# Reading a nanobody interface on a Lactococcus lactis ATPase

A lysine projects from a helix of our target, an AAA family ATPase from Lactococcus lactis, offering both a positive charge and a long, greasy stem. The binder that meets it is a nanobody. Every structure and outcome here comes from computation, not experiment.

Target sequence: MAATIIKDGVTMIKDGVRIVIYGESFIDKSMTAQALSLATGIPYIPKPSEQRLLQSLFSKNEPKGLSFFELASLELKKMEERIQKETIFYKEGANFISDGSVLSEWMLAISYMNLDANTKSYKPKYLLRQLLNISDKKSSDLYLQAYGQVAKLHAKEWYSHVIELQEEQKEGLSAELKISLRGAFQNIGLEPINIIGNEIEKIDKIIQLLNLPQILSSKEALQQAKS

Starting nanobody: QVQLAETGGGLVQPGGARTLSCAASESVSSMEGIGWYRQAPGKPRELVAEIFKNGKIIYGDSLKGRFTISRDNAANTVNLQMNNLAPEDTALYYCNAYKQTRNSIYSYWGQGTQVTVSS

Numbering runs sequentially along each chain, without an antibody scheme.

That lysine is the target's Lys205. At the start, it forms a salt bridge with the binder's Glu50 and a hydrogen bond with framework Tyr37. The binder's CDR2 covers the surrounding helix, while CDR3 reaches the target's Ile193, on a strand, and Glu191, in a loop. Each candidate makes replacements in the current lead, initially the starting nanobody.

1. Is p.Lys56Trp worth synthesizing, judging by predicted affinity? Result: No, it is predicted to bind more weakly. The binder's Lys56, in CDR2, lies against the target's Gln208. Tryptophan instead meets the target's Ile193 and Leu209, with the nanobody docked differently. Those hydrophobic partners suit an indole ring, but apparently do not make up for leaving the original arrangement.

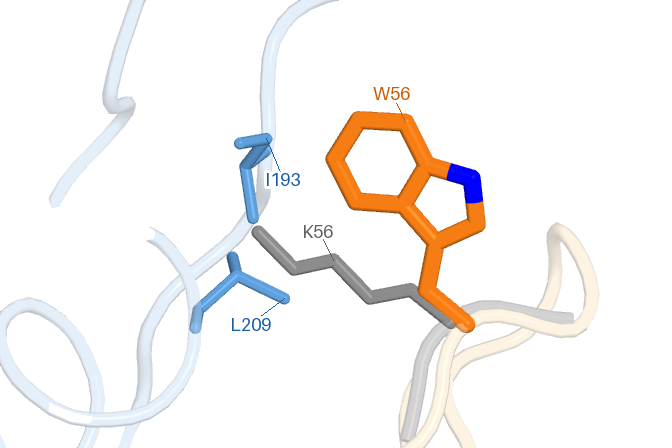
Close-up of p.Lys56Trp with target Ile193 and Leu209, binders superposed, showing the old side chain in gray, the new in orange and target residues in blue. Only one of the repeated predictions is pictured each time, with dashes for its possible hydrogen bonds; some don't hold up in repeat predictions, and the text doesn't count them.

2. Would p.Asn103Gly disrupt modelled binding? Result: No, it is predicted to enhance binding. Neither asparagine nor glycine makes a lasting target contact from this CDR3 position, so contacts do not explain the gain. Glycine may let the loop bend more comfortably. This candidate becomes the current lead.

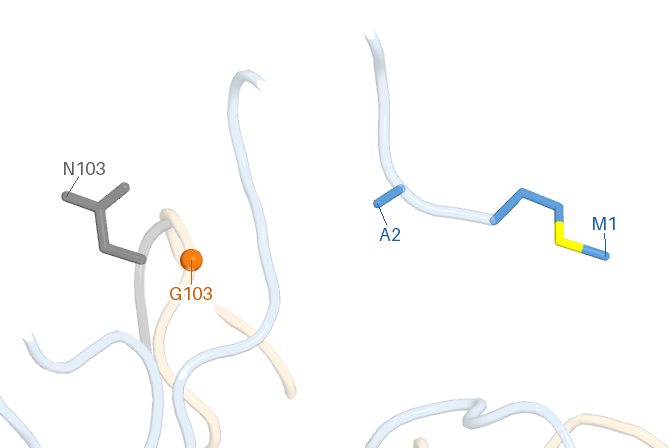
Close-up of p.Asn103Gly with target Met1 and Ala2.

3. What does p.Ile105Val mean for target engagement? Result: Much weaker engagement is predicted. In the current lead, CDR3's Ile105 rests on the target's Ile193. With valine, the nanobody cannot be placed reliably. Valine is just one carbon smaller, which suggests that this hydrophobic contact depends on isoleucine's full reach.

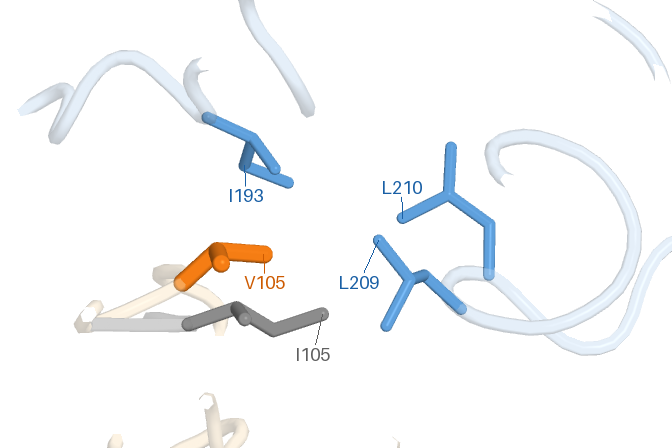
Close-up of p.Ile105Val, superposed on the preceding lead, with target Ile193, Leu209 and Leu210.

4. How does p.Glu32Phe/p.Ile105Thr/p.Tyr106Asn affect recognition of the target? Result: Predicted recognition suffers badly. Beforehand, CDR1's Glu32 only grazes the target's Leu209, while the binder's Ile105 and Tyr106 lean on Ile193 and Glu191 respectively. Afterwards, no dependable binding arrangement emerges. A shorter, more polar residue at 105 fits the lesson from valine, but the three replacements cannot be judged separately.

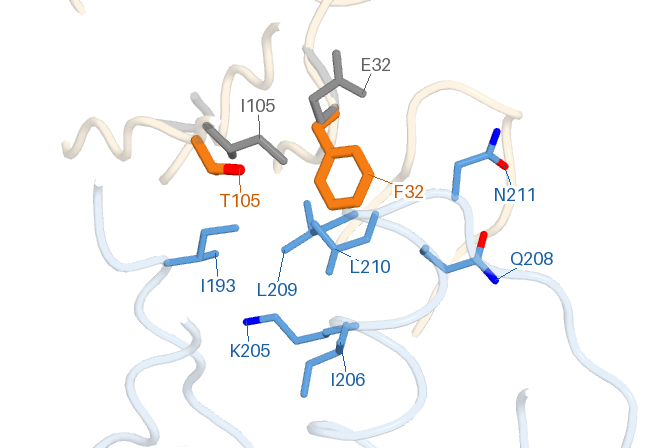
Close-up of p.Ile105Thr and p.Glu32Phe, superposed on the lead, with target residues including Ile193, Lys205 and Leu209.

5. How does predicted affinity respond to p.Ile58Pro/p.Tyr98Leu/p.Tyr106Ala? Result: It falls sharply. In the current lead, CDR2's Ile58 sits against the target's Asp204 and Lys205. CDR3's Tyr98 covers the target's Ile193 and Leu209 and hydrogen-bonds to the backbone of Asn194, while Tyr106 meets Glu191. The candidate has no trustworthy docked position. Losing two aromatic rings and constraining the backbone with proline could all contribute.

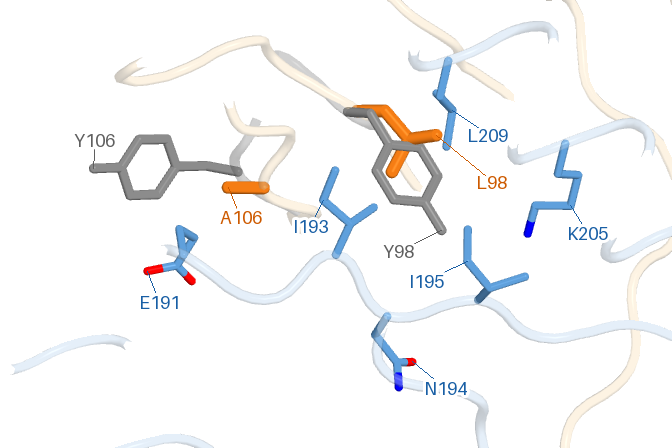
Close-up of p.Tyr98Leu and p.Tyr106Ala, superposed on the lead, with target residues including Glu191, Ile193, Asn194 and Leu209.

6. Is p.Gly33Pro expected to be a gain-of-affinity replacement? Result: No, it reduces predicted affinity. Proline turns a glancing CDR1 contact with the target's Leu209 into real packing, and the binder's Tyr98 gains contact with Lys205. However, the binder's Phe52 loses Lys205 and Leu209, and its Asn54 loses a hydrogen bond to Gln208. The added ring seems to cost CDR2 more than it gives CDR1.

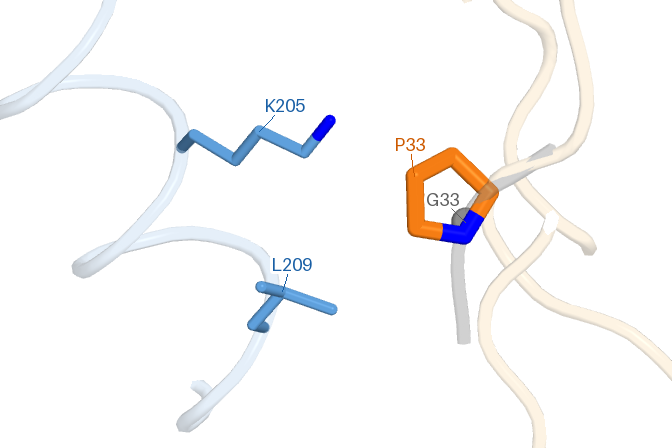
Close-up of p.Gly33Pro with target Lys205 and Leu209.

7. Is p.Tyr98His worth making, going by computed affinity? Result: Yes, it is predicted to bind more tightly. Histidine keeps this CDR3 position on the target's Leu209, gives up Ile193 and the Asn194 backbone bond, and settles against Lys205. The binder's Glu50 now also packs against that lysine. Framework Asp61 loses a hydrogen bond to the target's Asn198, but also escapes a close like-charge encounter with Glu201. A snugger fit around the lysine and less repulsion may both help. This becomes the current lead.

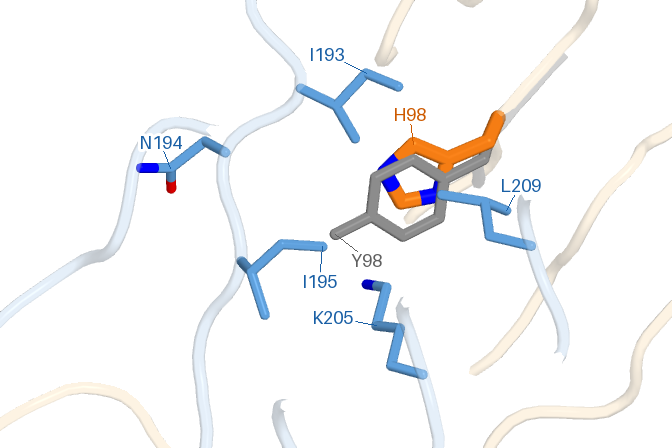
Close-up of p.Tyr98His with target residues including Ile193, Asn194, Lys205 and Leu209.

8. Is p.Glu32Val predicted to disrupt binding? Result: No, modelled binding looks undisturbed. Glutamate and valine both merely brush the target's Leu209, so this CDR1 position is probably too peripheral for the swap from charged to hydrophobic to matter. The current lead keeps glutamate.

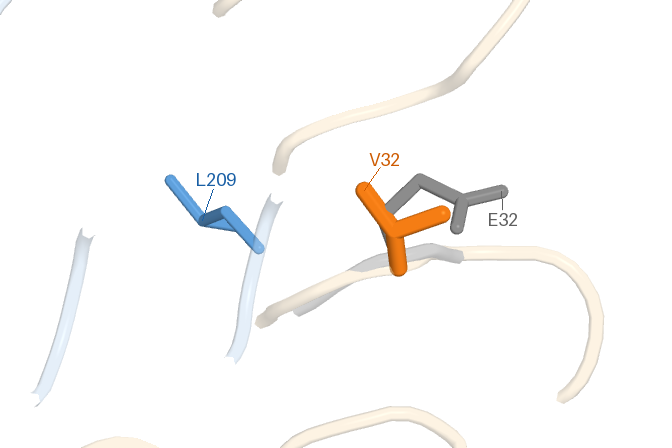
Close-up of p.Glu32Val with target Leu209.

9. What follows for target engagement from p.Phe52Ile? Result: Engagement is expected to be far weaker. CDR2's Phe52 spans the target's Lys205, Gln208 and Leu209. Isoleucine holds no consistent contact, and the nanobody adopts another orientation. Hydrophobicity alone appears insufficient: a broad, flat ring can cover neighboring helix turns in a way a branched chain may not.

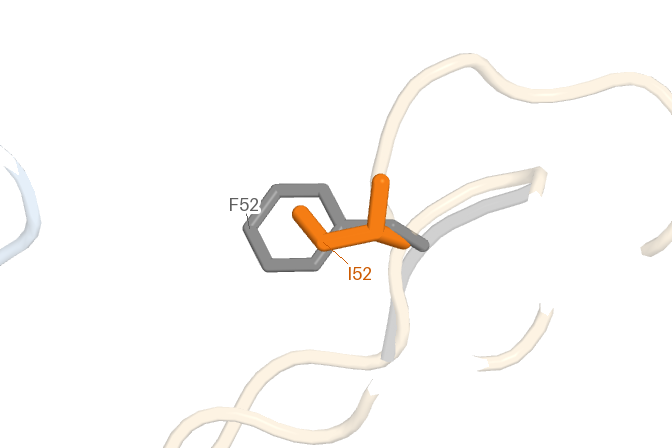
Close-up of p.Phe52Ile, with the old and new binders superposed.

10. What does p.Tyr59His/p.Gln100Arg/p.Ser104Gln do to recognition? Result: Predicted recognition improves. CDR2 position 59 stays in marginal contact with the target's Glu201. In CDR3, Gln100 has no stable partner, whereas arginine just reaches the target's His161 and Leu209. The binder's Ser104 only skims Gly189 and Glu191, but glutamine hydrogen-bonds to the backbones of the target's Ser160 and Glu191 and packs against Leu190. A longer side chain ending in an amide suits exposed loop backbone, making it a plausible contributor, though no candidate tests it alone. All three replacements enter the current lead.

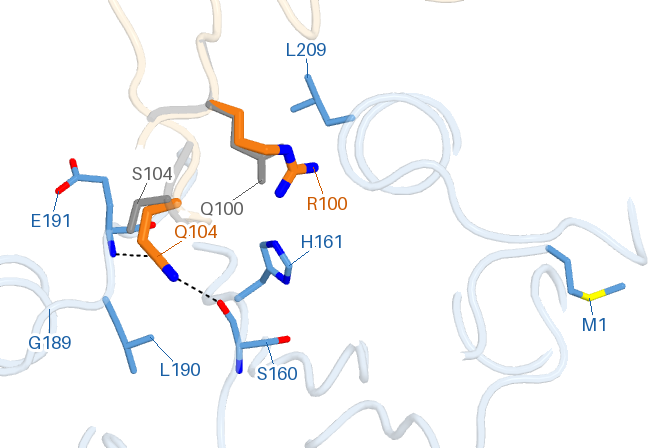
Close-up of p.Ser104Gln and p.Gln100Arg with target residues including Ser160, His161, Leu190, Glu191 and Leu209.

11. How does predicted affinity change with p.Phe52Tyr? Result: It holds steady. Tyrosine covers the same target residues, Lys205, Gln208 and Leu209, supporting the idea that this position needs an aromatic ring. The binder's Glu50 and His98 lose their packing on Lys205, and His98 loses a hydrogen bond it makes to that lysine in the current lead, yet no net cost appears. Phenylalanine stays.

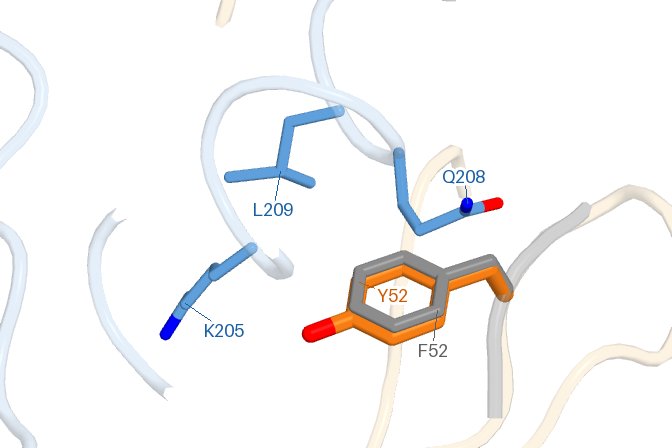
Close-up of p.Phe52Tyr with target Lys205, Gln208 and Leu209.

12. Does p.Ile58Lys raise computed affinity? Result: No, predicted affinity drops steeply. Isoleucine packs against the target's Asp204 and Lys205, whereas lysine ends up against Lys226 as the nanobody shifts. Framework Pro44 also loses the target's Glu168. Although Asp204 might look like a salt-bridge partner, the loss of compact hydrophobic packing and the added positive charge near Lys205 probably weigh more.

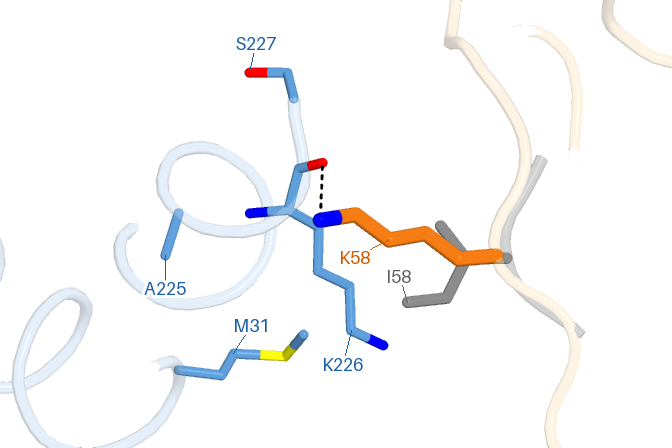
Close-up of p.Ile58Lys, binders superposed, with target Met31, Ala225, Lys226 and Ser227.

13. Is p.Asn54Tyr worth synthesizing if the goal is higher predicted affinity? Result: Probably not; predicted binding looks unchanged. CDR2's Asn54 hydrogen-bonds to the target's Gln208, while tyrosine makes only slight contact with Asn211. The binder's Pro44 again loses Glu168. Neither interaction seems essential, and the current lead stands.

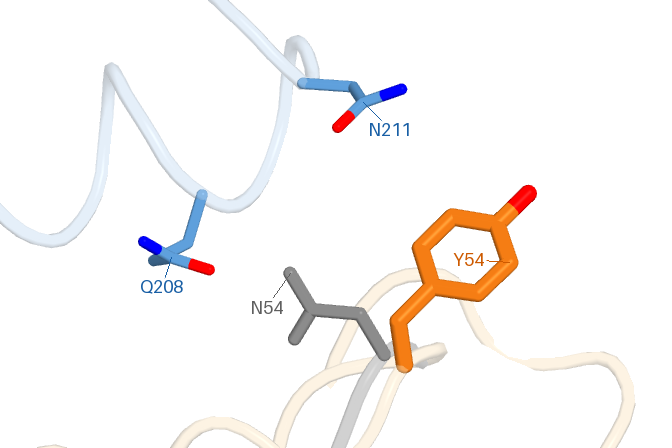
Close-up of p.Asn54Tyr with target Gln208 and Asn211.

14. Would p.Asn54Asp disrupt modelled binding? Result: No, binding is expected to stay about the same. Aspartate lacks asparagine's side-chain hydrogen-bond donor, and the bond to the target's Gln208 dwindles to a light touch. The binder's Pro44 loses Glu168 here too. Position 54 appears tolerant of both bulk and negative charge, and asparagine is retained.

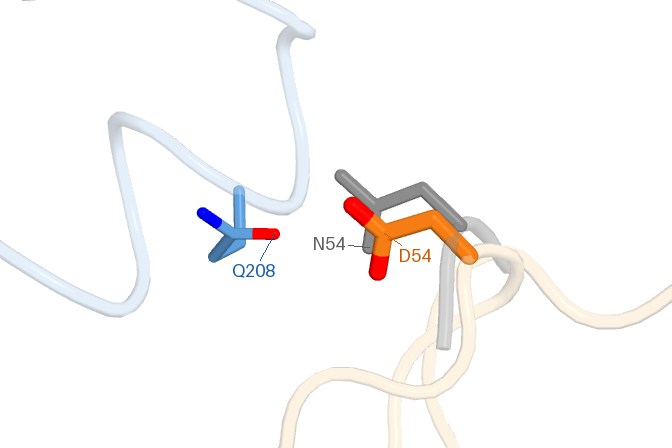
Close-up of p.Asn54Asp with target Gln208.

The best design overall is candidate 10, carrying p.Tyr59His/p.Tyr98His/p.Gln100Arg/p.Asn103Gly/p.Ser104Gln. Its predicted binding is far better than the starting nanobody's, and its interface is modelled with confidence.

Final nanobody: QVQLAETGGGLVQPGGARTLSCAASESVSSMEGIGWYRQAPGKPRELVAEIFKNGKIIHGDSLKGRFTISRDNAANTVNLQMNNLAPEDTALYYCNAHKRTRGQIYSYWGQGTQVTVSS

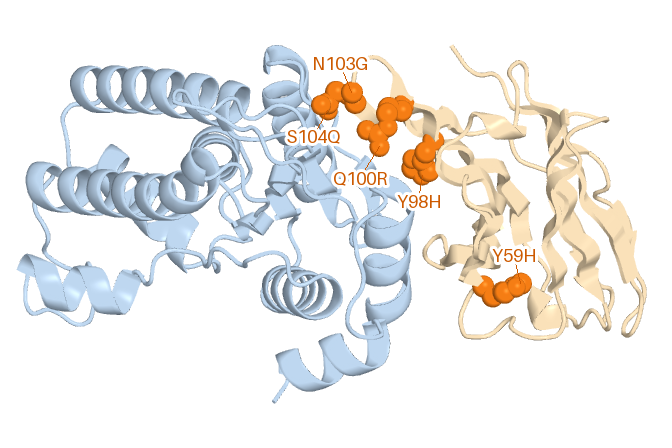
The whole final complex, with the target in pale blue, the binder in pale orange and side chains that differ from the start as orange spheres.

So what does this target want? Around its Lys205 helix, the predictions favor an aromatic ring at binder position 52, isoleucine at 58 and histidine over tyrosine at 98. The binder's Glu50 and Tyr37 supply the lysine's other polar partners, while Leu47 and Trp109 pack against the target's Glu201 and Ile196, though none of these four is varied. In CDR3, the predictions favor a full-length isoleucine at 105 against the target's Ile193 and glycine at 103. Glutamine at 104 reaches the target's loop backbone and Tyr106 rests on Glu191, but the evidence for each comes only from combined replacements.

Binder positions 32 and 54 look forgiving. The changes to avoid, on these predictions, are shortening Ile105, removing the ring at 52, and putting lysine at 58, tryptophan at 56 or proline at 33.